Researcher: A phenylalanine at the start of a helix marks this site on a bacterial PqqD family chaperone from lasso peptide biosynthesis.

The target's sequence is: MDGEKVMLNIEKGKYYNLGELGGSIWDLMIEPITFDQLVNKLLTQYDVDKEVCVVQVTDFLTQLNDEGLMKIVDNRNS

The starting nanobody, numbered sequentially along its chain, is: DVQLQASGGGSVQAGGSLRLSCVASQNIFSFSGMGWYRQVPGSQRERVALIYDDVTHLAGSVEGRFTISRDNAKNSIYLQMNNLKPEDSAVYYCRAITFYSYWGQGTQVTVSS

Here is the predicted structure of the unmutated complex.
Amino acid sequence: MDGEKVMLNIEKGKYYNLGELGGSIWDLMIEPITFDQLVNKLLTQYDVDKEVCVVQVTDFLTQLNDEGLMKIVDNRNS
Amino acid sequence: DVQLQASGGGSVQAGGSLRLSCVASQNIFSFSGMGWYRQVPGSQRERVALIYDDVTHLAGSVEGRFTISRDNAKNSIYLQMNNLKPEDSAVYYCRAITFYSYWGQGTQVTVSS
Repeated sequence: MDGEKVMLNIEKGKYYNLGELGGSIWDLMIEPITFDQLVNKLLTQYDVDKEVCVVQVTDFLTQLNDEGLMKIVDNRNS
Repeated sequence: DVQLQASGGGSVQAGGSLRLSCVASQNIFSFSGMGWYRQVPGSQRERVALIYDDVTHLAGSVEGRFTISRDNAKNSIYLQMNNLKPEDSAVYYCRAITFYSYWGQGTQVTVSS
């Protein structure tokens, strides 16, 4: 329980610092999705430049992997 | 799993050029972005370049000097590095941007003044 709360607080803080796309990226990642599918859904839902979207999604996913947050999510889903 | 092999590093003098290559073990370009990153000891990895679909993006520190490209038939991306500077010295990594992204082996670039 505490580990899940800490993960959500960290993720929500990072979403807010990266604007509305960060929060939307997180919501879309709770289901299996490829990078291509994620970018295309965001471009459909938001008026955002494609280059900006690609950069933001890339930086978000890279941060999650570097911090090991994907393991925390996998443990919660198992 | 996608495996990535980066190569093409080496030593050059300032002003020189190098071309880095990254080969993926399977076709990921239809569902993933790809990027080049670099790291000097004691620092965090820095994003150098991204490529996805018709979009490329270069870090400001290398814009105008580096070019990222891909060859879908060879499952490869490239980083053409021109007008190299000593501050470009680093280990360069390629990466596929997926939910289970991982770092490939790095290739060392050393630029002497």

Modeller: Every structure and outcome here comes from computation, with no affinity measured. All changes are in the nanobody, and each mutant is built on, and compared with, the best design so far.

Researcher: Do proline in place of Phe31, glutamate in place of Val55 and tyrosine in place of Phe99 compromise recognition?

Modeller: No, predicted recognition is about the same, so they are not kept. The pose shifts, positions 31 and 99 lose their steady contacts, and the glutamate sits near the target's like-charged Glu51. New contacts with the target's Phe35, Asp36 and Met70 may compensate.

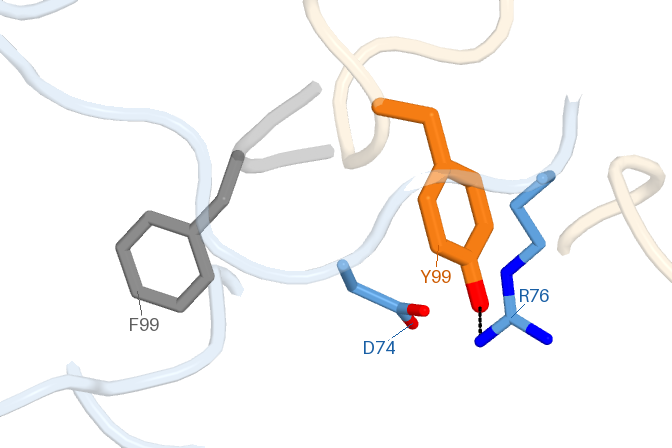
Tyrosine in place of Phe99 with target Asp74 and Arg76, the old binder overlaid on the new pose; old side chains are gray, new ones orange and target residues blue. Dashes in these pictures mark polar contacts in a single prediction; the discussion ignores those that don't recur across predictions.

Researcher: Quick check on proline in place of Gly33: gain, loss, or wash?

Modeller: A predicted gain, and this becomes the best design so far. In CDR1, glycine only grazes the target's Phe35, whereas proline rests against it. Its compact ring probably supplies nonpolar surface while stiffening the loop.

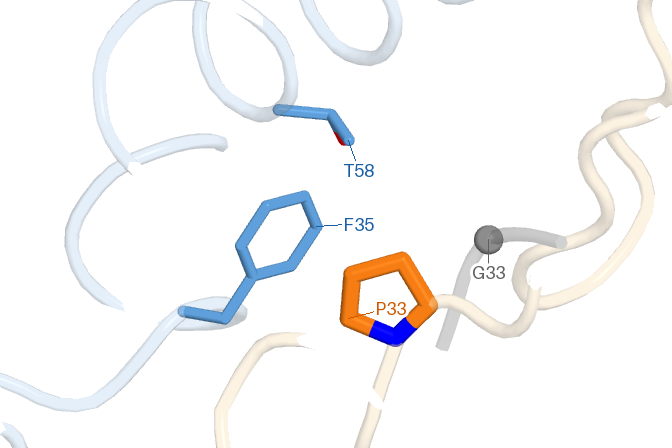
Proline in place of Gly33, with target Phe35 and Thr58.

Researcher: Can you tell me whether glutamine in place of Leu50 and alanine in place of Tyr100 damage the interface?

Modeller: Yes, predicted binding suffers, and no reliable pose emerges. Leu50 in CDR2 lies against the target's Val55 and Thr58, which may suit a polar amide poorly. Tyr100 in CDR3 only brushes the target's Ile72, but either change could be responsible.

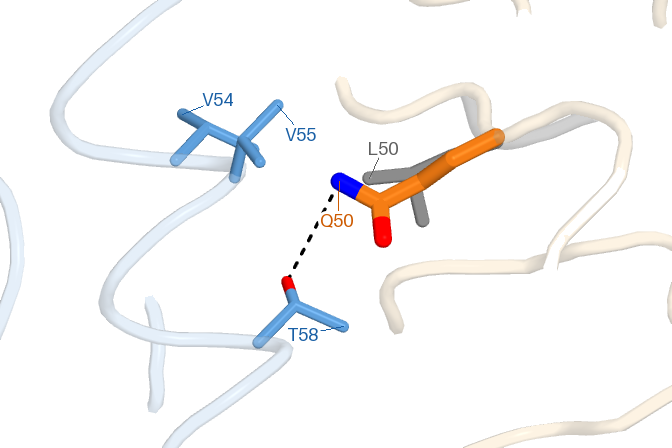
Glutamine in place of Leu50, with target Val54, Val55 and Thr58.

Researcher: Does phenylalanine in place of Pro33 compromise recognition?

Modeller: Yes, severely in the prediction, which cannot place the binder with confidence. Proline fits against the target's Phe35, and I infer that the space there is too tight for a large aromatic ring.

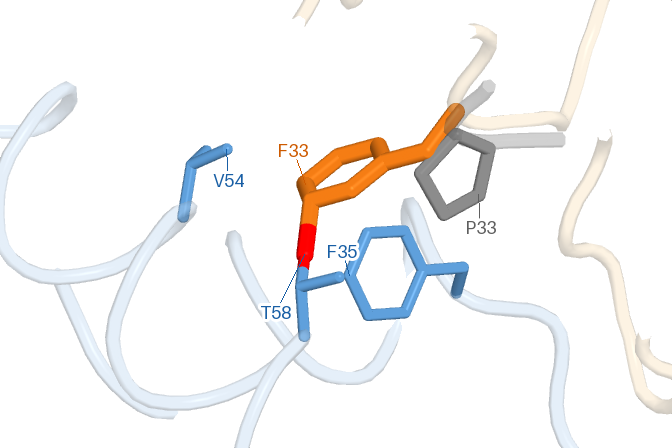
Phenylalanine in place of Pro33, with target Phe35, Val54 and Thr58.

Researcher: Tryptophan in place of Asn27, aspartate in place of Phe31 and histidine in place of Val55: gain, loss, or wash?

Modeller: A predicted loss, with an uncertain pose. Beforehand, Asn27 has no lasting contact, Phe31 skims the target's Phe35, and the binder's Val55 nestles against the target's Lys50, Glu51 and Val54. Histidine may crowd that spot, though the three changes cannot be separated.

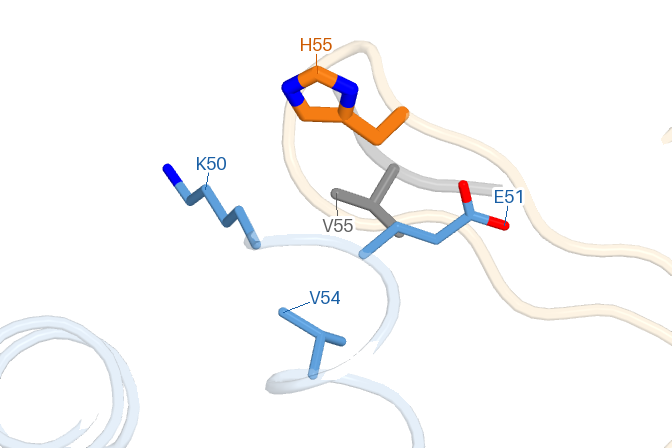
Histidine in place of Val55, with target Lys50, Glu51 and Val54.

Researcher: Would glutamate in place of Asp54 damage the interface?

Modeller: No, predicted binding holds about level, so aspartate stays. Either acid forms a salt bridge from CDR2 to the target's Lys50, whose flexible side chain can presumably accommodate the extra length.

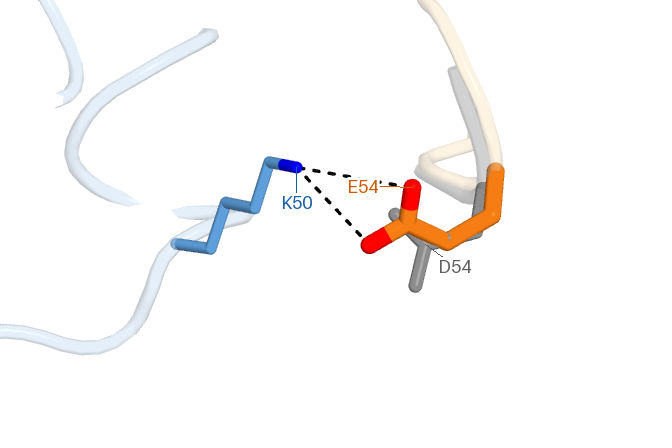
Glutamate in place of Asp54, with target Lys50.

Researcher: Do glycine in place of Ser32, threonine in place of Pro33 and leucine in place of Phe99 compromise recognition?

Modeller: No, predicted recognition improves, and all three carry forward. Phe99 only grazes the target's Ile72, while leucine meets the target's Leu61 and hydrogen-bonds through its backbone to Asn65. Threonine preserves the contact with the target's Phe35, which Gly32 now brushes. A better-seated CDR3 is plausible, but no change is tested alone.

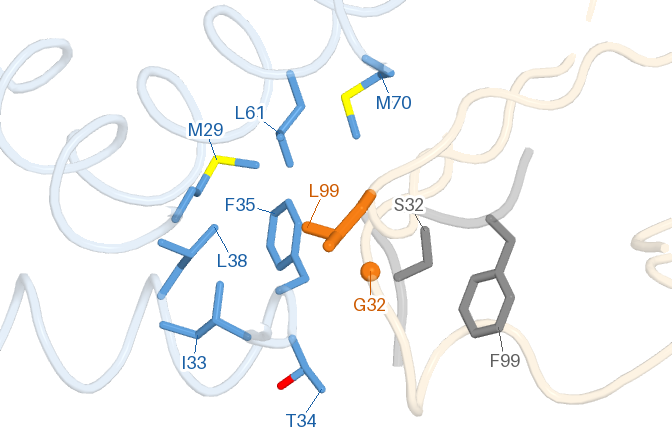
Leucine in place of Phe99 and glycine in place of Ser32, the old binder overlaid on the new pose, with target residues including Phe35, Leu61 and Met70.

Researcher: How about tyrosine in place of Leu58 and proline in place of Leu99: gain, loss, or wash?

Modeller: A predicted gain, making this the best design so far. Proline keeps the Leu61 and Asn65 contacts and adds the target's Thr34 and Met70. The binder's Phe31 also settles against Thr34, forming backbone hydrogen bonds with the target's Phe35 and Asp36. Neither residue at binder position 58 makes steady contact, so proline shaping CDR3 is the likelier, though unproven, cause.

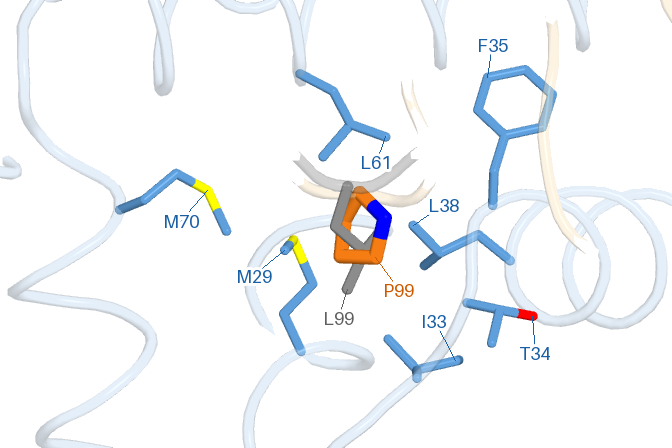
Proline in place of Leu99, with target residues including Thr34, Leu61 and Met70.

Researcher: Can you say whether phenylalanine in place of His57 and leucine in place of Pro99 damage the interface?

Modeller: Yes, predicted binding suffers badly. Phenylalanine still touches the target's Glu51 and Val55 but cannot make histidine's hydrogen bond to Glu51. Leucine trades the target's Thr34 and Met70 for Met29, and the binder's Phe31 loses its backbone bonds. Both changes may contribute.

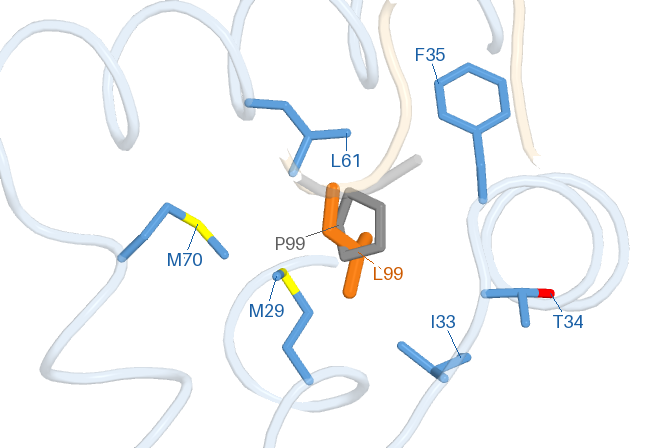
Leucine in place of Pro99, with target residues including Met29, Thr34, Leu61 and Met70.

Researcher: Do proline in place of Asp53 and aspartate in place of Ser101 compromise recognition?

Modeller: Yes, predicted recognition falls sharply. Proline forfeits a salt bridge to the target's Lys50. The new aspartate in CDR3 retains serine's contacts with the target's Asn65 but brings negative charge close to its Asp66. Both look electrostatically unfavorable, and the backbone bonds from the binder's Phe31 vanish too.

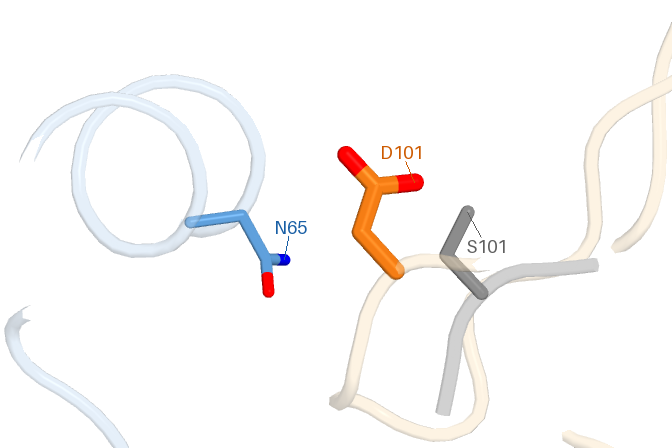
Aspartate in place of Ser101, with target Asn65.

Researcher: Gain, loss, or wash for alanine in place of Gly32, isoleucine in place of Thr33 and leucine in place of Asp54?

Modeller: A large predicted loss, without a dependable pose. The first two add bulk beside the target's Phe35, and leucine removes a charge that pairs with the target's Lys50. Crowding, the missing salt bridge or both could explain it.

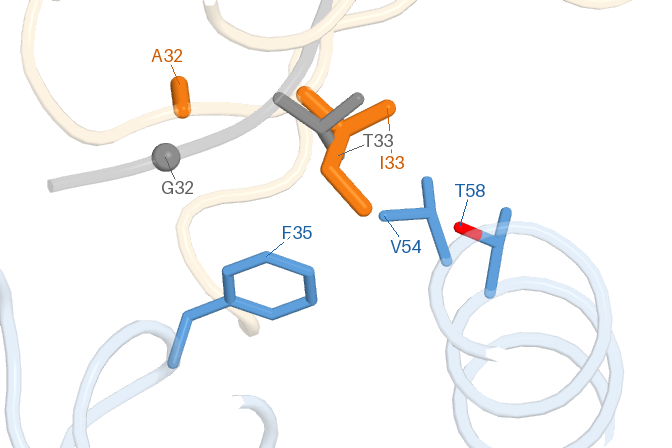
Isoleucine in place of Thr33 and alanine in place of Gly32, with target Phe35, Val54 and Thr58.

Researcher: Would isoleucine in place of Tyr52 harm the interface?

Modeller: Yes, predicted binding suffers greatly, and the placement becomes unreliable. This CDR2 tyrosine lies against the target's Phe35, Asp36, Val39 and Val54 and hydrogen-bonds to Asp36. Isoleucine has neither the ring's reach nor the hydroxyl, which probably explains the drop.

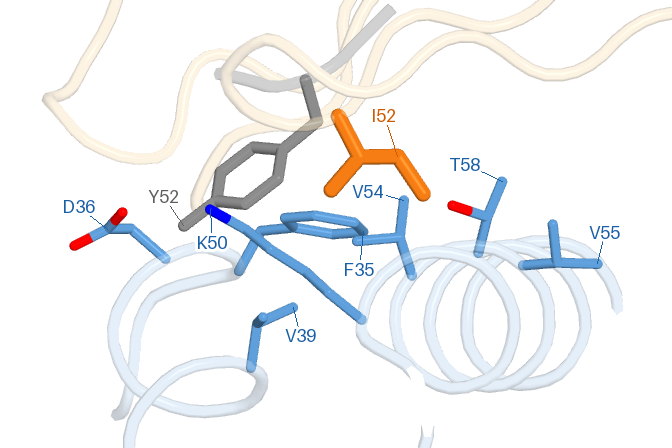
Isoleucine in place of Tyr52, overlaid on the earlier pose, with target residues including Phe35, Asp36, Val39 and Val54.

Researcher: Does leucine in place of Tyr52 compromise recognition?

Modeller: Yes, the prediction is far worse. Leucine keeps the target's Phe35 and Val54 but loses Val39 and Asp36, hydrogen bond included. The nearby salt bridge from the binder's Asp54 also goes. Nonpolar character alone appears insufficient here.

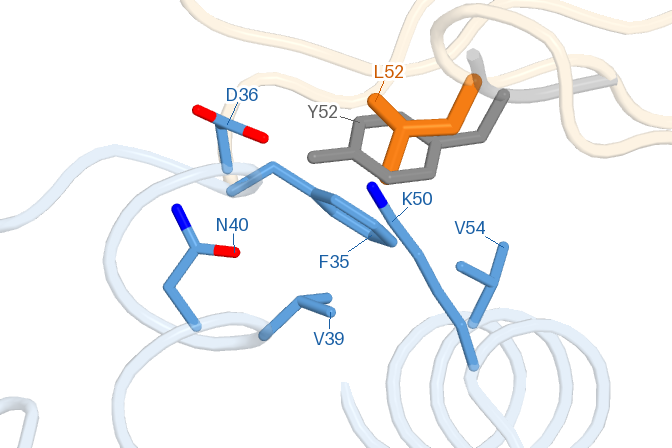
Leucine in place of Tyr52, with target residues including Phe35, Asp36, Val39 and Val54.

Researcher: Glutamate in place of Tyr52, arginine in place of Pro99 and arginine in place of Tyr100: gain, loss, or wash?

Modeller: A heavy predicted loss, with no trustworthy pose. Glutamate would bring like charge toward the target's Asp36. The arginines displace residues that both touch the target's Met70, with Tyr100 also hydrogen-bonding to its Asp74. Losing Tyr52 might suffice, so this says little about either arginine.

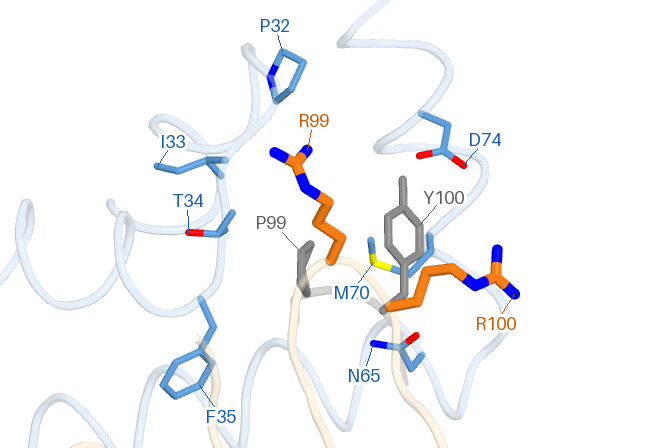
Arginine in place of both Pro99 and Tyr100, overlaid on the earlier pose, with target residues including Thr34, Asn65, Met70 and Asp74.

Researcher: Can you tell me whether glycine in place of Phe31, tryptophan in place of Gly32 and valine in place of Ile97 damage the interface?

Modeller: Yes, predicted binding is much weaker. Position 31 gives up the target's Thr34 and the backbone bonds, while tryptophan merely grazes the target's Gly3. In CDR3, valine touches the target's Phe35 instead of Leu61 and Thr62. Disruption of CDR1 seems likely, but its share is unknown.

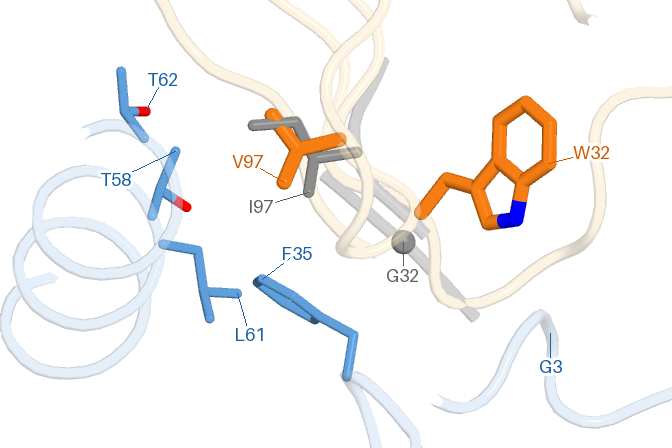
Valine in place of Ile97 and tryptophan in place of Gly32, with target residues including Gly3, Phe35, Leu61 and Thr62.

Researcher: Do serine in place of His57, valine in place of Ile97 and glycine in place of Ser101 compromise recognition?

Modeller: Yes, predicted recognition drops steeply. Serine loses the hydrogen bond to the target's Glu51, glycine loses the one to its Asn65, and valine exchanges the target's Thr62 for Thr58. Each side chain shrinks, perhaps loosening the fit in several places at once.

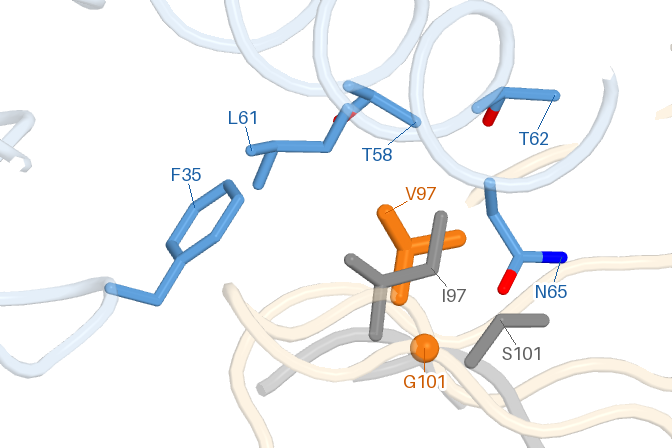
Valine in place of Ile97 and glycine in place of Ser101, with target residues including Thr58, Leu61, Thr62 and Asn65.

Researcher: Quick check on glycine in place of Thr33 and isoleucine in place of Pro99: gain, loss, or wash?

Modeller: A predicted loss. Glycine lets go of the target's Phe35. Isoleucine keeps the target's Thr34, Leu61 and Asn65 but misses Met70, and the binder's Phe31 again loses its backbone bonds. This fits the earlier gains at both positions without separating them.

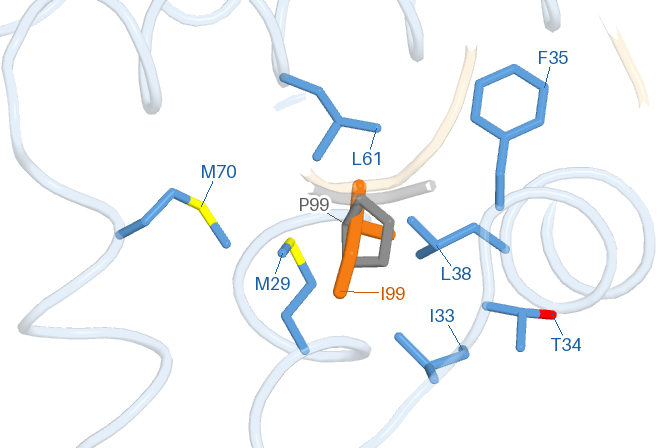
Isoleucine in place of Pro99, with target residues including Thr34, Leu61 and Met70.

Researcher: Would methionine in place of Phe31 and leucine in place of Tyr52 damage the interface?

Modeller: Yes, predicted binding suffers severely. Methionine leaves the target's Thr34, Phe35 and Asp36 for its Gly3 and Glu4, while leucine again misses Asp36 and Val39. Since leucine alone is already very costly, methionine's own effect is unclear.

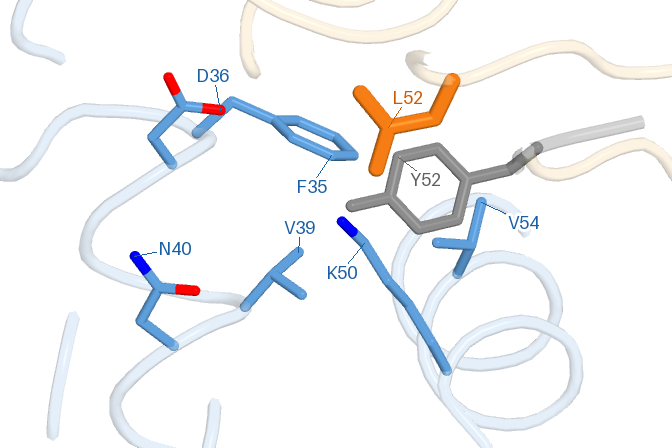
Leucine in place of Tyr52, with target residues including Phe35, Asp36, Val39 and Lys50.

Researcher: Does leucine in place of Ser101 compromise recognition?

Modeller: Yes, the prediction is much poorer. Leucine touches the target's Leu61, Thr62 and Asn65, but the backbone hydrogen bond to Asn65 disappears. The binder's Ile97 loses Leu61, and its Arg95 loses a salt bridge to the target's Asp66. The added bulk probably displaces better interactions.

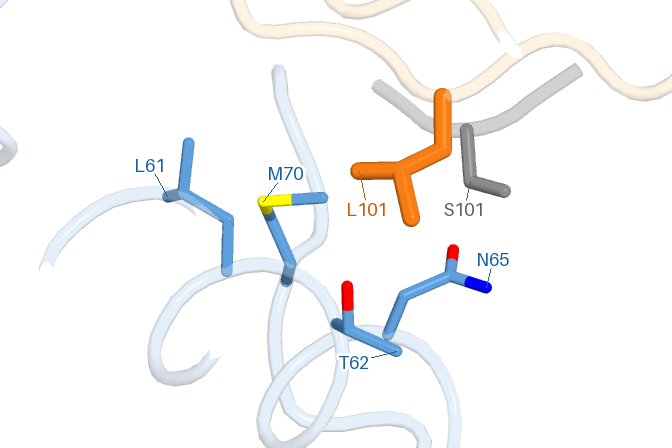
Leucine in place of Ser101, with target Leu61, Thr62, Asn65 and Met70.

Researcher: Which design comes out best overall?

Modeller: The one combining Gly32, Thr33, Tyr58 and Pro99. Its predicted interface is confident and ranks far above the starting one.

Its sequence is: DVQLQASGGGSVQAGGSLRLSCVASQNIFSFGTMGWYRQVPGSQRERVALIYDDVTHYAGSVEGRFTISRDNAKNSIYLQMNNLKPEDSAVYYCRAITPYSYWGQGTQVTVSS

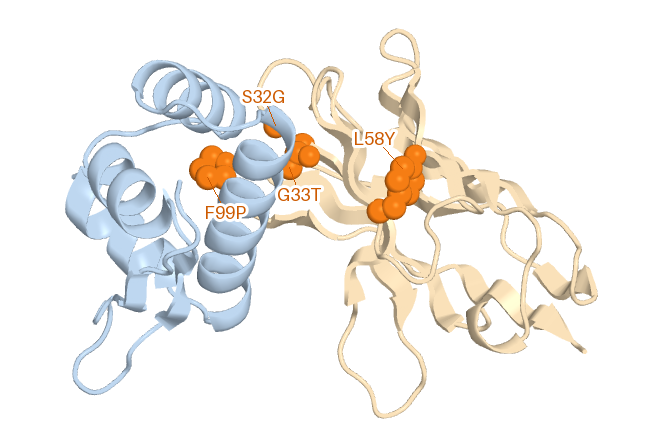
The final complex, with the target pale blue, the binder pale orange and side chains that differ from the start as orange spheres.

Researcher: What does this target want from a binder?

Modeller: The predictions favor a close fit around the target's Phe35. That means tyrosine at binder position 52, reaching the target's Val39 and hydrogen-bonding to Asp36, and a compact residue such as threonine or proline at 33. The best design also pairs the backbones of its Phe31 and Thr98 with that stretch of the target.

In CDR3, they favor proline at 99 against the target's Leu61 and Met70, and serine at 101 beside Asn65, supported by the binder's Ile97 and Tyr100. Complementary polar groups complete the modelled interface: acids at 53 and 54 for the target's Lys50, histidine at 57 for Glu51, and arginines at 47 and 95 for Asp59 and Asp66. Many of these preferences rest on combined changes or contacts alone.

The clearest things to avoid are aliphatic replacements for Tyr52, a large ring at 33 and leucine's bulk at 101. Less certainly, the predictions discourage enlarging Gly32, removing the acids facing the target's Lys50, or adding one beside its Asp66.